# Swapping residues in a minibinder against an NlpC/P60 domain-containing protein

The target is an NlpC/P60 domain-containing protein from a Planctomycetales bacterium.

Target sequence: MDCVKETIETRYCRLNGPPGFGDLVLFCEPHGEVFHSAIYIADNVVFTKNGSTMLRPWMFMRLPEMADFYPRTRPIEVRFYRRY

Starting binder sequence: MSEEEKEEIQKQTIKGLQIVLEAAQSHLKNVYKSKNKKEKKKYIKKGKNLLKAAKKFLKKVLKELDEEDVKYKKKLNKLKKKLYKLIKDFKKV

Here is the predicted structure of the unmutated complex.
């Protein structure tokens, strides 16, 4: 969604190194389109909402398992952001 | 929401809590094994962050719990006991 993208671009700094507690994790297609997000906790454990509906719960997952959860056609790029 | 969807959501909730608690337990073991104070502090902080996130989430799940889901409630209470034991253990280090 464009509002989410604008918020990320104005309120967050993209990280070149490893994420920390509270950092935003974005799952992107090769051309940069974001299709999923999560909050980083520790030890590759993230907190995310699995699915788009209001009924789907927030859940803890490990990042490698999450990548396998959403594979479709292309490699997924994982990007990390930190709030200013 | 169907009973199958509800059951799947409950399974995912339990699995997710197990994942985060297992990660915290692993960090606690590393605290005991670590000989380097910097490394020890890192494991403590990461473990506490895992437990903080788990506690916040479990509190919300328990608040919204259907009390007639006796089997699910029992599983959540087991995880709650494990969570609080780990929180206590991390305070000792």
């Amino acid at each position: 969604m464009d509002c989410v993208k604008e918020t990320i671009e104005t309120r967050y700094c993209r990280l070149n190194g490893p994420p920390g507690f509270g950092d935003l994790v974005l799952f992107c297609e090769p051309h940069g389109e974001v299709f999923h997000s999560a909050i980083y906790i520790a030890d590759n454990v993230v907190f995310t909402k699995n699915g788009s509906t209001m009924l789907r719960p927030w859940m803890f997952m490990r990042l490698p398992e999450m990548a396998d959860f959403y594979p479709r056609t292309r490699p997924i790029e994982v990007r990390f952001y930190r709030r200013y | 929401m169907s009973e199958e969807e509800k059951e799947e959501i409950q399974k995912q909730t339990i699995k997710g809590l197990q994942i985060v608690l297992e990660a915290a337990q692993s960090h606690l073991k590393n605290v005991y094994k670590s000989k380097n104070k910097k490394e020890k502090k890192k494991y403590i902080k990461k473990g506490k962050n895992l437990l903080k996130a788990a506690k916040k989430f479990l509190k919300k799940v328990l608040k919204e719990l259907d009390e007639e889901d006796v089997k699910y409630k029992k599983k959540l209470n087991k995880l709650k006991k494990k969570l609080y034991k780990l929180i206590k253990d991390f305070k000792k280090v």

All structures and binding effects here are predicted rather than measured, and they may be mistaken.

## Round 1: A53G and A54G

What happens when neighboring alanines in the binder's second helix become glycines?

Result: Predicted affinity is lower, so the starting design remains the baseline. Binder Ala53 rests against target Ile41 and Phe60, whereas Gly53 only grazes target Phe21. Position 54 skims target Phe60 either way. The binder shifts, trading some contacts for others. Glycine may both remove useful packing and loosen the helix.

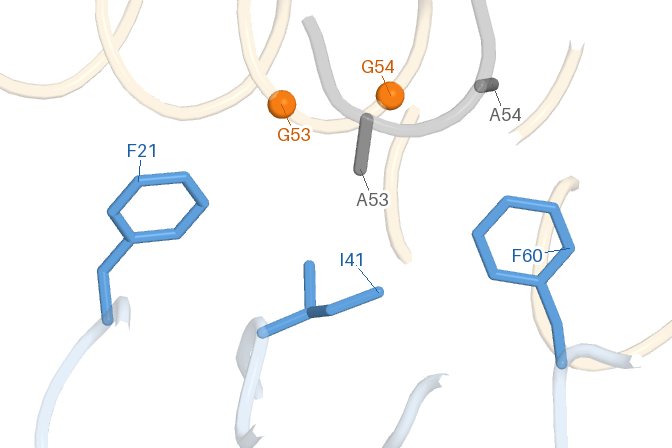
A53G and A54G near target Phe21, Ile41 and Phe60, with old side chains gray, new ones orange and target residues blue. Throughout, dashed lines are the polar contacts of just the one model drawn; a bond that most other predictions lack is treated as absent in the text.

## Round 2: A23D, A54V and F57Y

How does the binder fare with an added acid, a branched side chain and a hydroxyl group?

Result: It is a poorer predicted binder. Binder Tyr57 adds a hydrogen bond to the backbone of target Trp58, and Val54 reaches target Phe60. Binder Asp23 forms a salt bridge with target Arg62 but also lies near target Asp43, while binder Leu50 loses target Ile41 and Val45. Charge repulsion and lost packing may outweigh the gains.

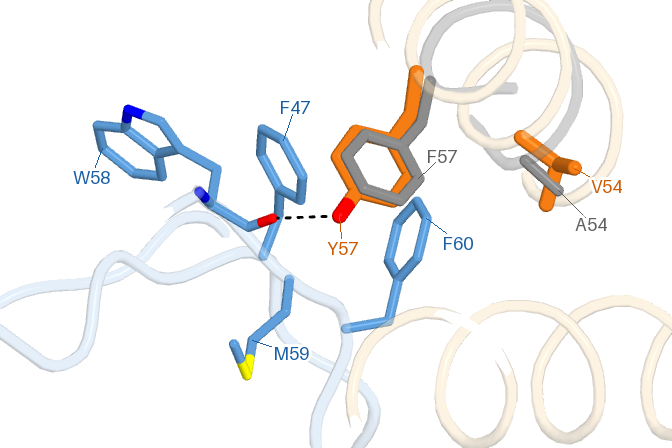
F57Y and A54V beside target Phe47, Trp58, Met59 and Phe60.

## Round 3: I19L, A23R and A53K

What if long, positive side chains replace binder Ala23 and Ala53, with leucine at 19?

Result: The swaps are predicted to impair binding severely. No reliable bound arrangement emerges, so the new contacts are unknown. In the baseline, binder Ile19 and Ala23 sit by target Arg62, and Ala53 faces hydrophobic residues. Arginine might repel Arg62, and lysine might fit poorly at 53, but neither effect is isolated.

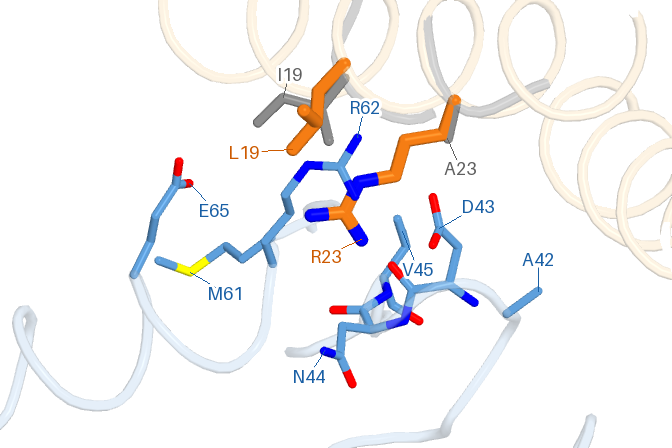
A23R and I19L laid onto the baseline pose, near target Asp43, Val45, Arg62 and Glu65.

## Round 4: I9T, A23V and N49Q

What comes of threonine at binder position 9, valine at 23 and a longer amide at 49?

Result: This variant is expected to be a weaker binder. Binder Thr9 keeps target Pro57 but loses target Leu55. Binder Val23 meets target Val45, and Gln49 stays on target Phe21. New salt bridges also appear elsewhere, so the contacts do not readily explain the decline.

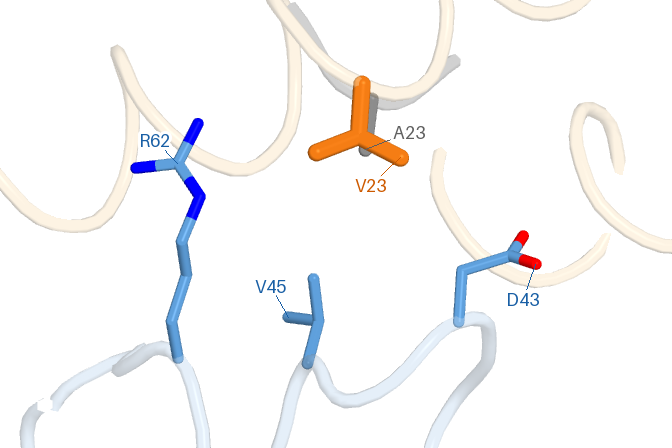
A23V with target Asp43, Val45 and Arg62.

## Round 5: N49Y and A53K

How do tyrosine at 49 and lysine at 53, a turn apart on the binder's second helix, affect binding?

Result: Predicted affinity is far lower, and the binder cannot be placed with confidence. The baseline has Asn49 against target Phe21 and Ala53 against target Ile41 and Phe60. A53K also appears in round 3, which suggests that this hydrophobic spot resists a long, charged residue, although tyrosine may contribute.

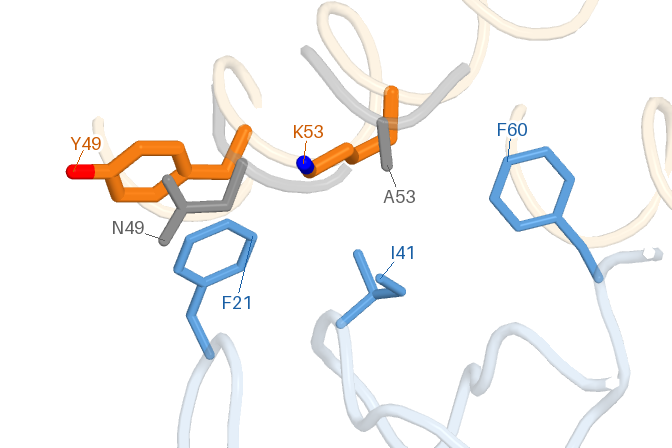
A53K and N49Y with target Phe21, Ile41 and Phe60.

## Round 6: G16F, I19G and V20Y

What follows when the binder's first helix gains aromatic rings at 16 and 20 and loses its side chain at 19?

Result: The variant is a much poorer predicted binder, with no dependable pose. In the baseline, binder Gly16 and Val20 face target Phe60, and Ile19 leans on target Arg62. The rings may be too bulky for this close approach, while glycine at 19 gives up packing and may destabilize the helix.

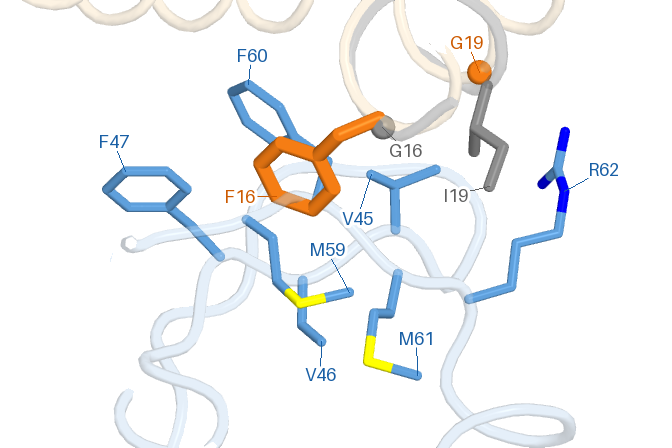
I19G and G16F laid onto the baseline pose, near target Val45, Met59, Phe60 and Arg62.

## Round 7: Q12M and F57H

What is the effect of methionine at binder position 12 and histidine at 57?

Result: The pair is predicted to improve binding and enters the baseline. Binder Met12 contacts target Met59 as glutamine does, but offers a more hydrophobic partner. Binder His57 keeps a ring against target Phe47 and Phe60 and adds a hydrogen bond to the backbone of target Trp58. Binder Leu17 also meets target Phe60. Either swap could matter, and Tyr57 makes the same bond in round 2, so that bond does not guarantee a gain.

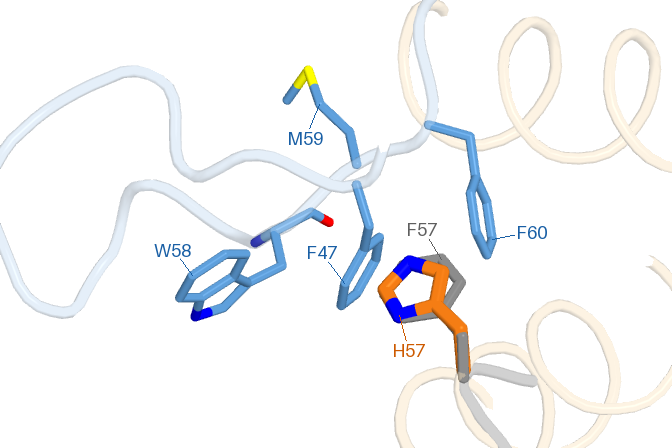
F57H among target Phe47, Trp58, Met59 and Phe60.

## Round 8: G16D, I19M and L50A

How does the binder respond to aspartate at 16, methionine at 19 and alanine at 50?

Result: It is expected to be a far weaker binder, and its position on the target becomes uncertain. Alanine probably cannot cover target Ile41, Ala42 and Val45 as binder Leu50 does, and Asp16 would bring a charge close to target Phe60. The effect of replacing binder Ile19, next to target Arg62, cannot be separated from these.

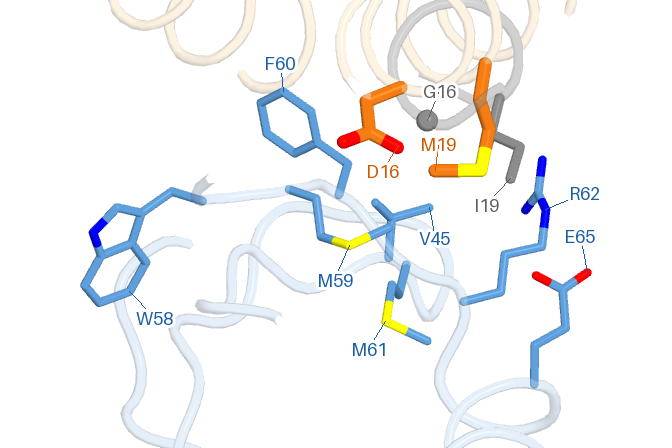
I19M and G16D near target Met59, Phe60, Met61 and Arg62.

## Round 9: I9S and N49H

What if binder Ile9 shrinks to serine while Asn49 becomes histidine?

Result: Predicted affinity is higher, and both swaps are carried forward. Each position keeps its partner, Ser9 with target Pro57 and His49 with target Phe21. Elsewhere, binder Glu5 now reaches target Leu55, and binder Met12 reaches target Arg56 and Pro57. A smaller residue at 9 may let the first helix settle against this target loop.

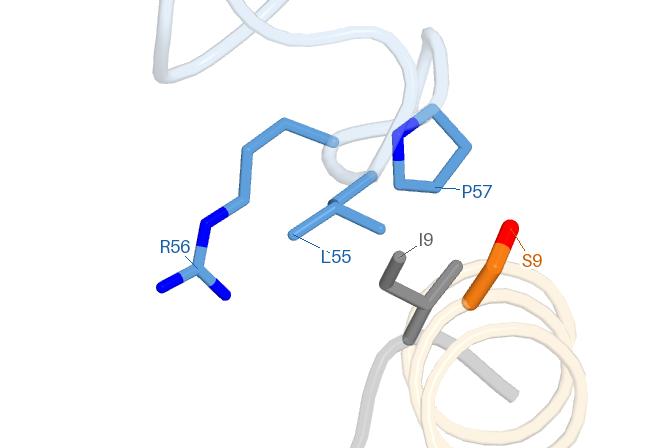
I9S beside target Leu55, Arg56 and Pro57.

## Round 10: E8M and L50Y

What do methionine at binder position 8 and tyrosine at 50 do together?

Result: They are predicted to impair binding greatly. Position 8 has no lasting target contact in either form. Binder Tyr50 keeps leucine's partners and adds hydrogen bonds to target Asp43 and the backbone of target Ala42. However, binder Val20 loses target Val45, and binder Met12 loses target Arg56. The larger ring may disturb the surrounding fit, though the contacts hardly explain so large a drop.

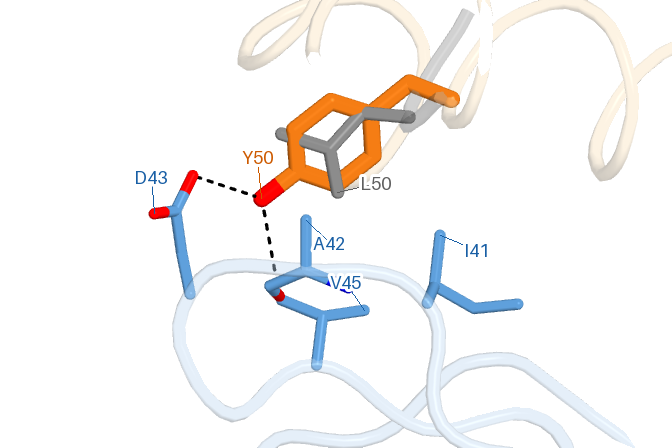
L50Y with target Ile41, Ala42, Asp43 and Val45.

## Round 11: S26A, H27N and K81A

How does asparagine at binder position 27 fare alongside alanines at 26 and 81?

Result: This is a better predicted binder, and it becomes the baseline. Where binder His27 simply rests against target Asp43, Asn27 hydrogen-bonds to it, and binder Lys46 gains a salt bridge to the same acid. These partners suit a carboxylate and may explain the gain. Positions 26 and 81 stay off the target, but alanine there could stabilize the binder's helices.

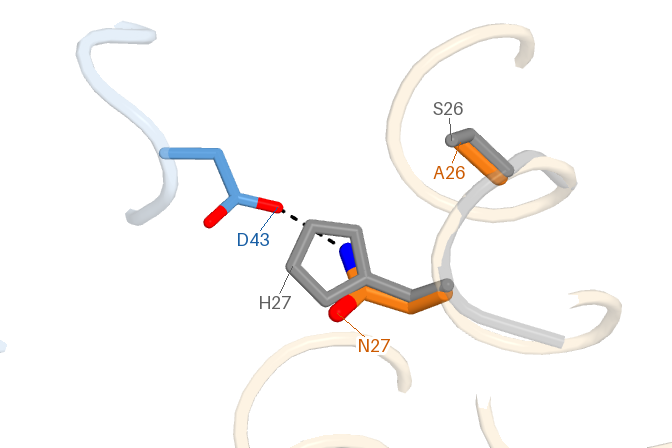
H27N and S26A with target Asp43.

## Round 12: V20A and K75D

What happens when binder Val20 is trimmed and the charge at 75 is reversed?

Result: Predicted affinity is about the same, and the baseline stands. Binder Ala20 still touches target Phe60 but no longer reaches target Val45, so that contact appears dispensable. Position 75, on the binder's third helix, does not engage the target with either charge.

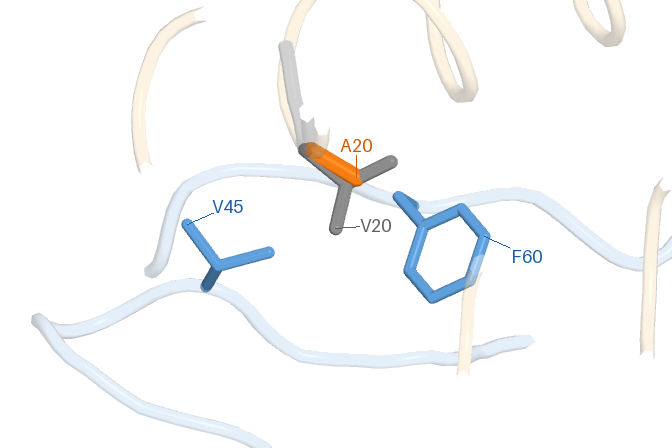
V20A beside target Val45 and Phe60.

## Round 13: T13I and A23T

What do isoleucine at 13 and threonine at 23 change along the binder's first helix?

Result: Predicted binding hardly moves, and neither swap is kept. Both positions go from glancing to firmer contact. Binder Ile13 meets target Pro57, while Thr23 lies against target Asp43 and Val45 and hydrogen-bonds to target Arg62. Binder Val20 loses target Val45, so the new contacts may partly just replace an old one.

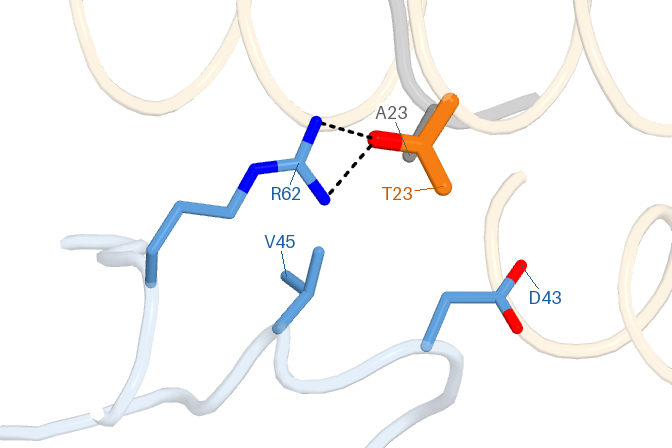
A23T with target Asp43, Val45 and Arg62.

## Round 14: A23L and K46E

What if binder position 23 takes leucine and Lys46 turns acidic?

Result: The variant is expected to be a much weaker binder, and no trustworthy complex is predicted. Glutamate cannot make lysine's salt bridge with target Asp43 and would probably repel it. Leucine may also crowd the space by target Val45 and Arg62 that accommodates alanine or threonine.

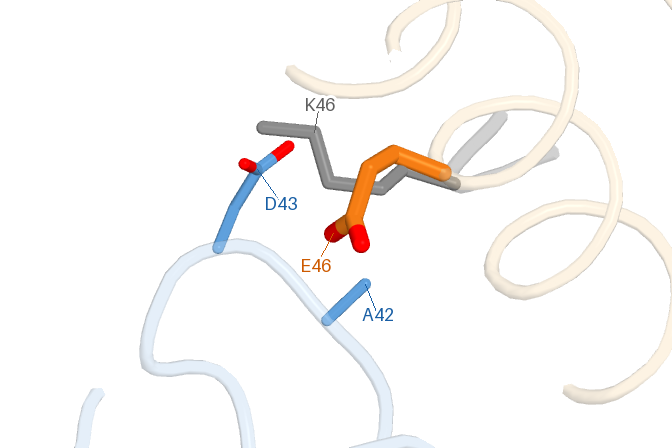
K46E next to target Ala42 and Asp43.

## Round 15: S9E and H49V

How do glutamate at binder position 9 and valine at 49 compare with serine and histidine?

Result: Predicted affinity is lower. Binder Glu9 still contacts target Pro57, and Val49 touches target Ile41 as well as Phe21, but binder Glu5 loses target Leu55. A longer, charged residue at 9 may unsettle this end of the helix, although valine could share responsibility.

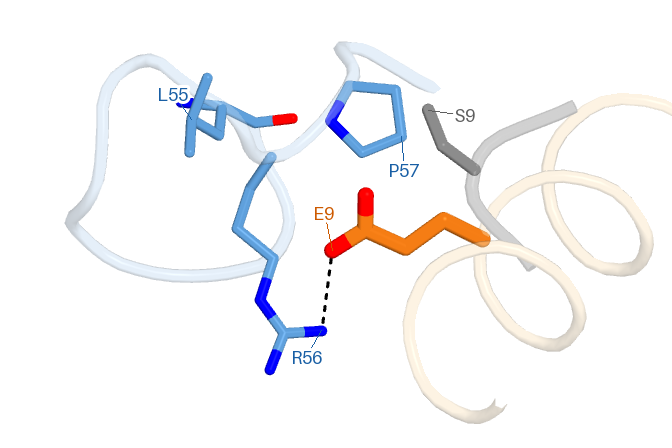
S9E near target Leu55, Arg56 and Pro57.

## Round 16: K40R and H49N

What follows from restoring asparagine at binder position 49, with arginine at 40?

Result: It is a comparable predicted binder, so the baseline is retained. Binder Asn49 sits against target Phe21 as histidine does, and position 40 stays clear of the interface. This suggests that I9S matters more than N49H in round 9, though serine is never tested alone.

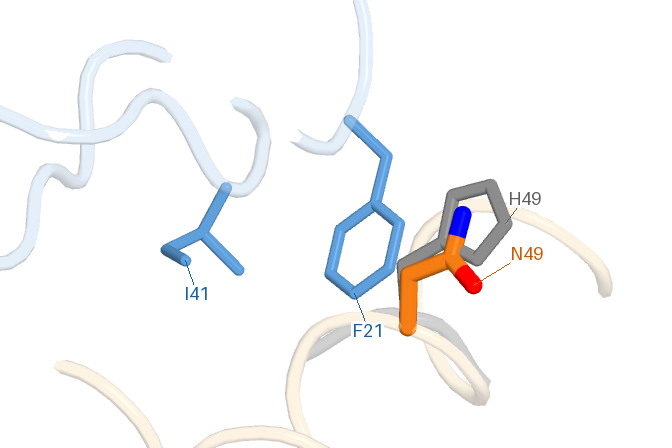
H49N with target Phe21 and Ile41.

## Round 17: L50Y and A53Y

How does the binder do with tyrosines at both 50 and 53?

Result: Predicted affinity is far lower. Binder Tyr50 repeats its hydrogen bonds from round 10, and Tyr53 extends beyond alanine's partners to target Phe21, Ile39 and Phe47. Binder Val20 again loses target Val45. The rings may prop the surfaces apart despite touching more residues, but the contacts alone do not account for the loss.

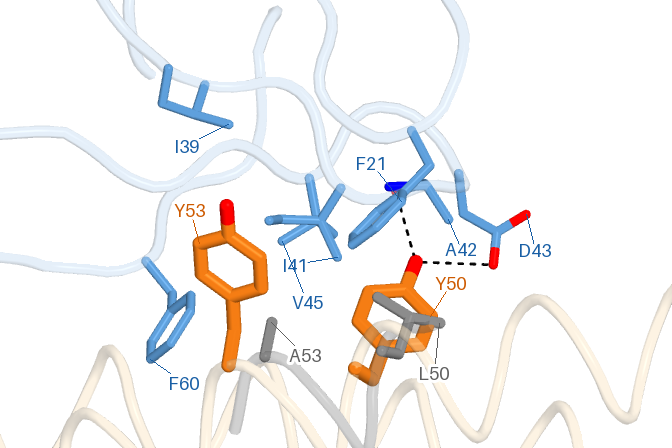
L50Y and A53Y among target Phe21, Ile39, Ile41, Asp43 and Phe60.

## Round 18: E8M and Y32Q

What does E8M do when paired with glutamine at binder position 32?

Result: Binding is predicted to stay much as it is, and the swaps are not adopted. Neither position holds a target contact before or after. Since E8M seems harmless here, L50Y is the likelier cause of the drop in round 10.

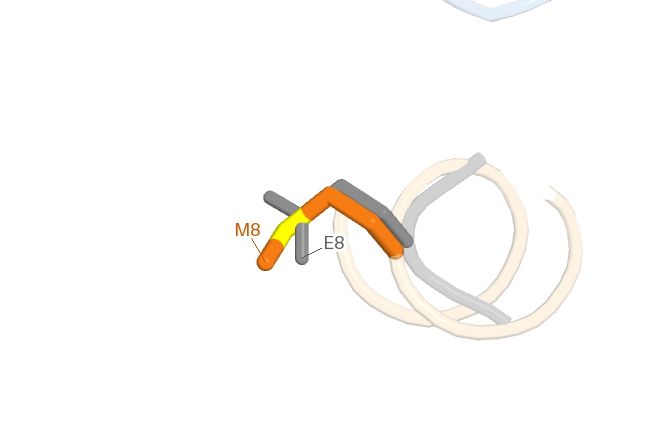
E8M, with no target residue near enough to be drawn.

## Round 19: L17Q and A23V

What happens when binder Leu17 turns polar and Ala23 grows to valine?

Result: Predicted affinity is essentially unchanged, and the baseline stays. Binder Gln17 only brushes target Phe60, while Val23 settles against target Asp43 and Val45. Binder Glu22 gains a salt bridge with target Arg62, but Val20 loses its packing with target Val45, as does His57 with target Trp58. Gains and losses may cancel.

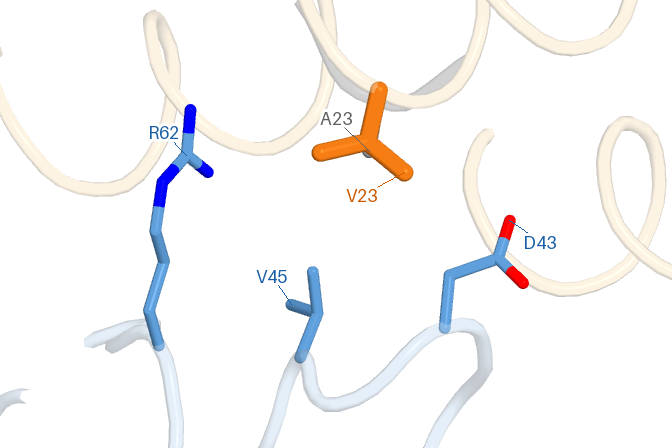
A23V beside target Asp43, Val45 and Arg62.

## The final design

The best design is the baseline from round 11. It carries I9S, Q12M, S26A, H27N, N49H, F57H and K81A, has a confidently modelled interface, and is expected to be a far stronger binder than the starting design.

Final binder sequence: MSEEEKEESQKMTIKGLQIVLEAAQANLKNVYKSKNKKEKKKYIKKGKHLLKAAKKHLKKVLKELDEEDVKYKKKLNKLKAKLYKLIKDFKKV

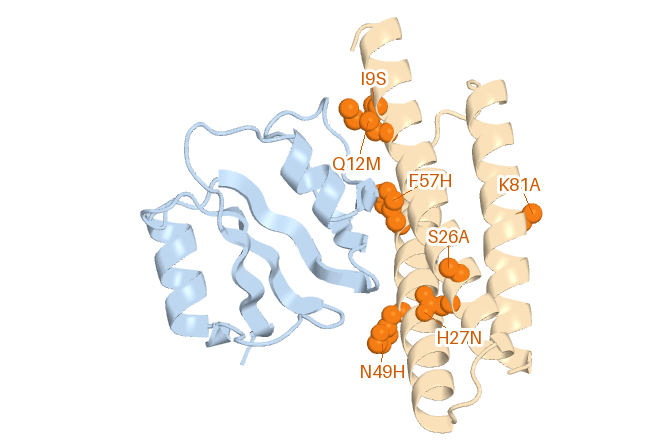
The whole final complex, with the target pale blue, the binder pale orange and side chains that differ from the start as orange spheres.

## What this target wants from a binder

The predictions favor modestly sized side chains over the target's hydrophobic patch of Ile41, Val45, Phe47 and Phe60. Binder Leu50 and Ala53 cover it, helped by Leu17 and Val20, with tiny Gly16 close by. Binder His57 supplies both a ring and a hydrogen bond to the backbone of target Trp58.

Around that patch, they favor binder Asn27 and positively charged Lys46 facing target Asp43, small Ser9 by target Pro57, and hydrophobic Met12 by target Met59. Binder Ile19 stays against target Arg62, and either histidine or asparagine at 49 suits target Phe21. Binder position 23 appears to tolerate alanine, threonine or valine.

The predictions disfavor designs with bulk or charge at binder position 16, long or charged residues at 23, an acid at 9 or 46, tyrosine or alanine at 50, or glycine, lysine or tyrosine at 53. Every round combines swaps, so these preferences are inferences. Overall, predicted binding seems to depend more on preserving a close fit than on adding contacts.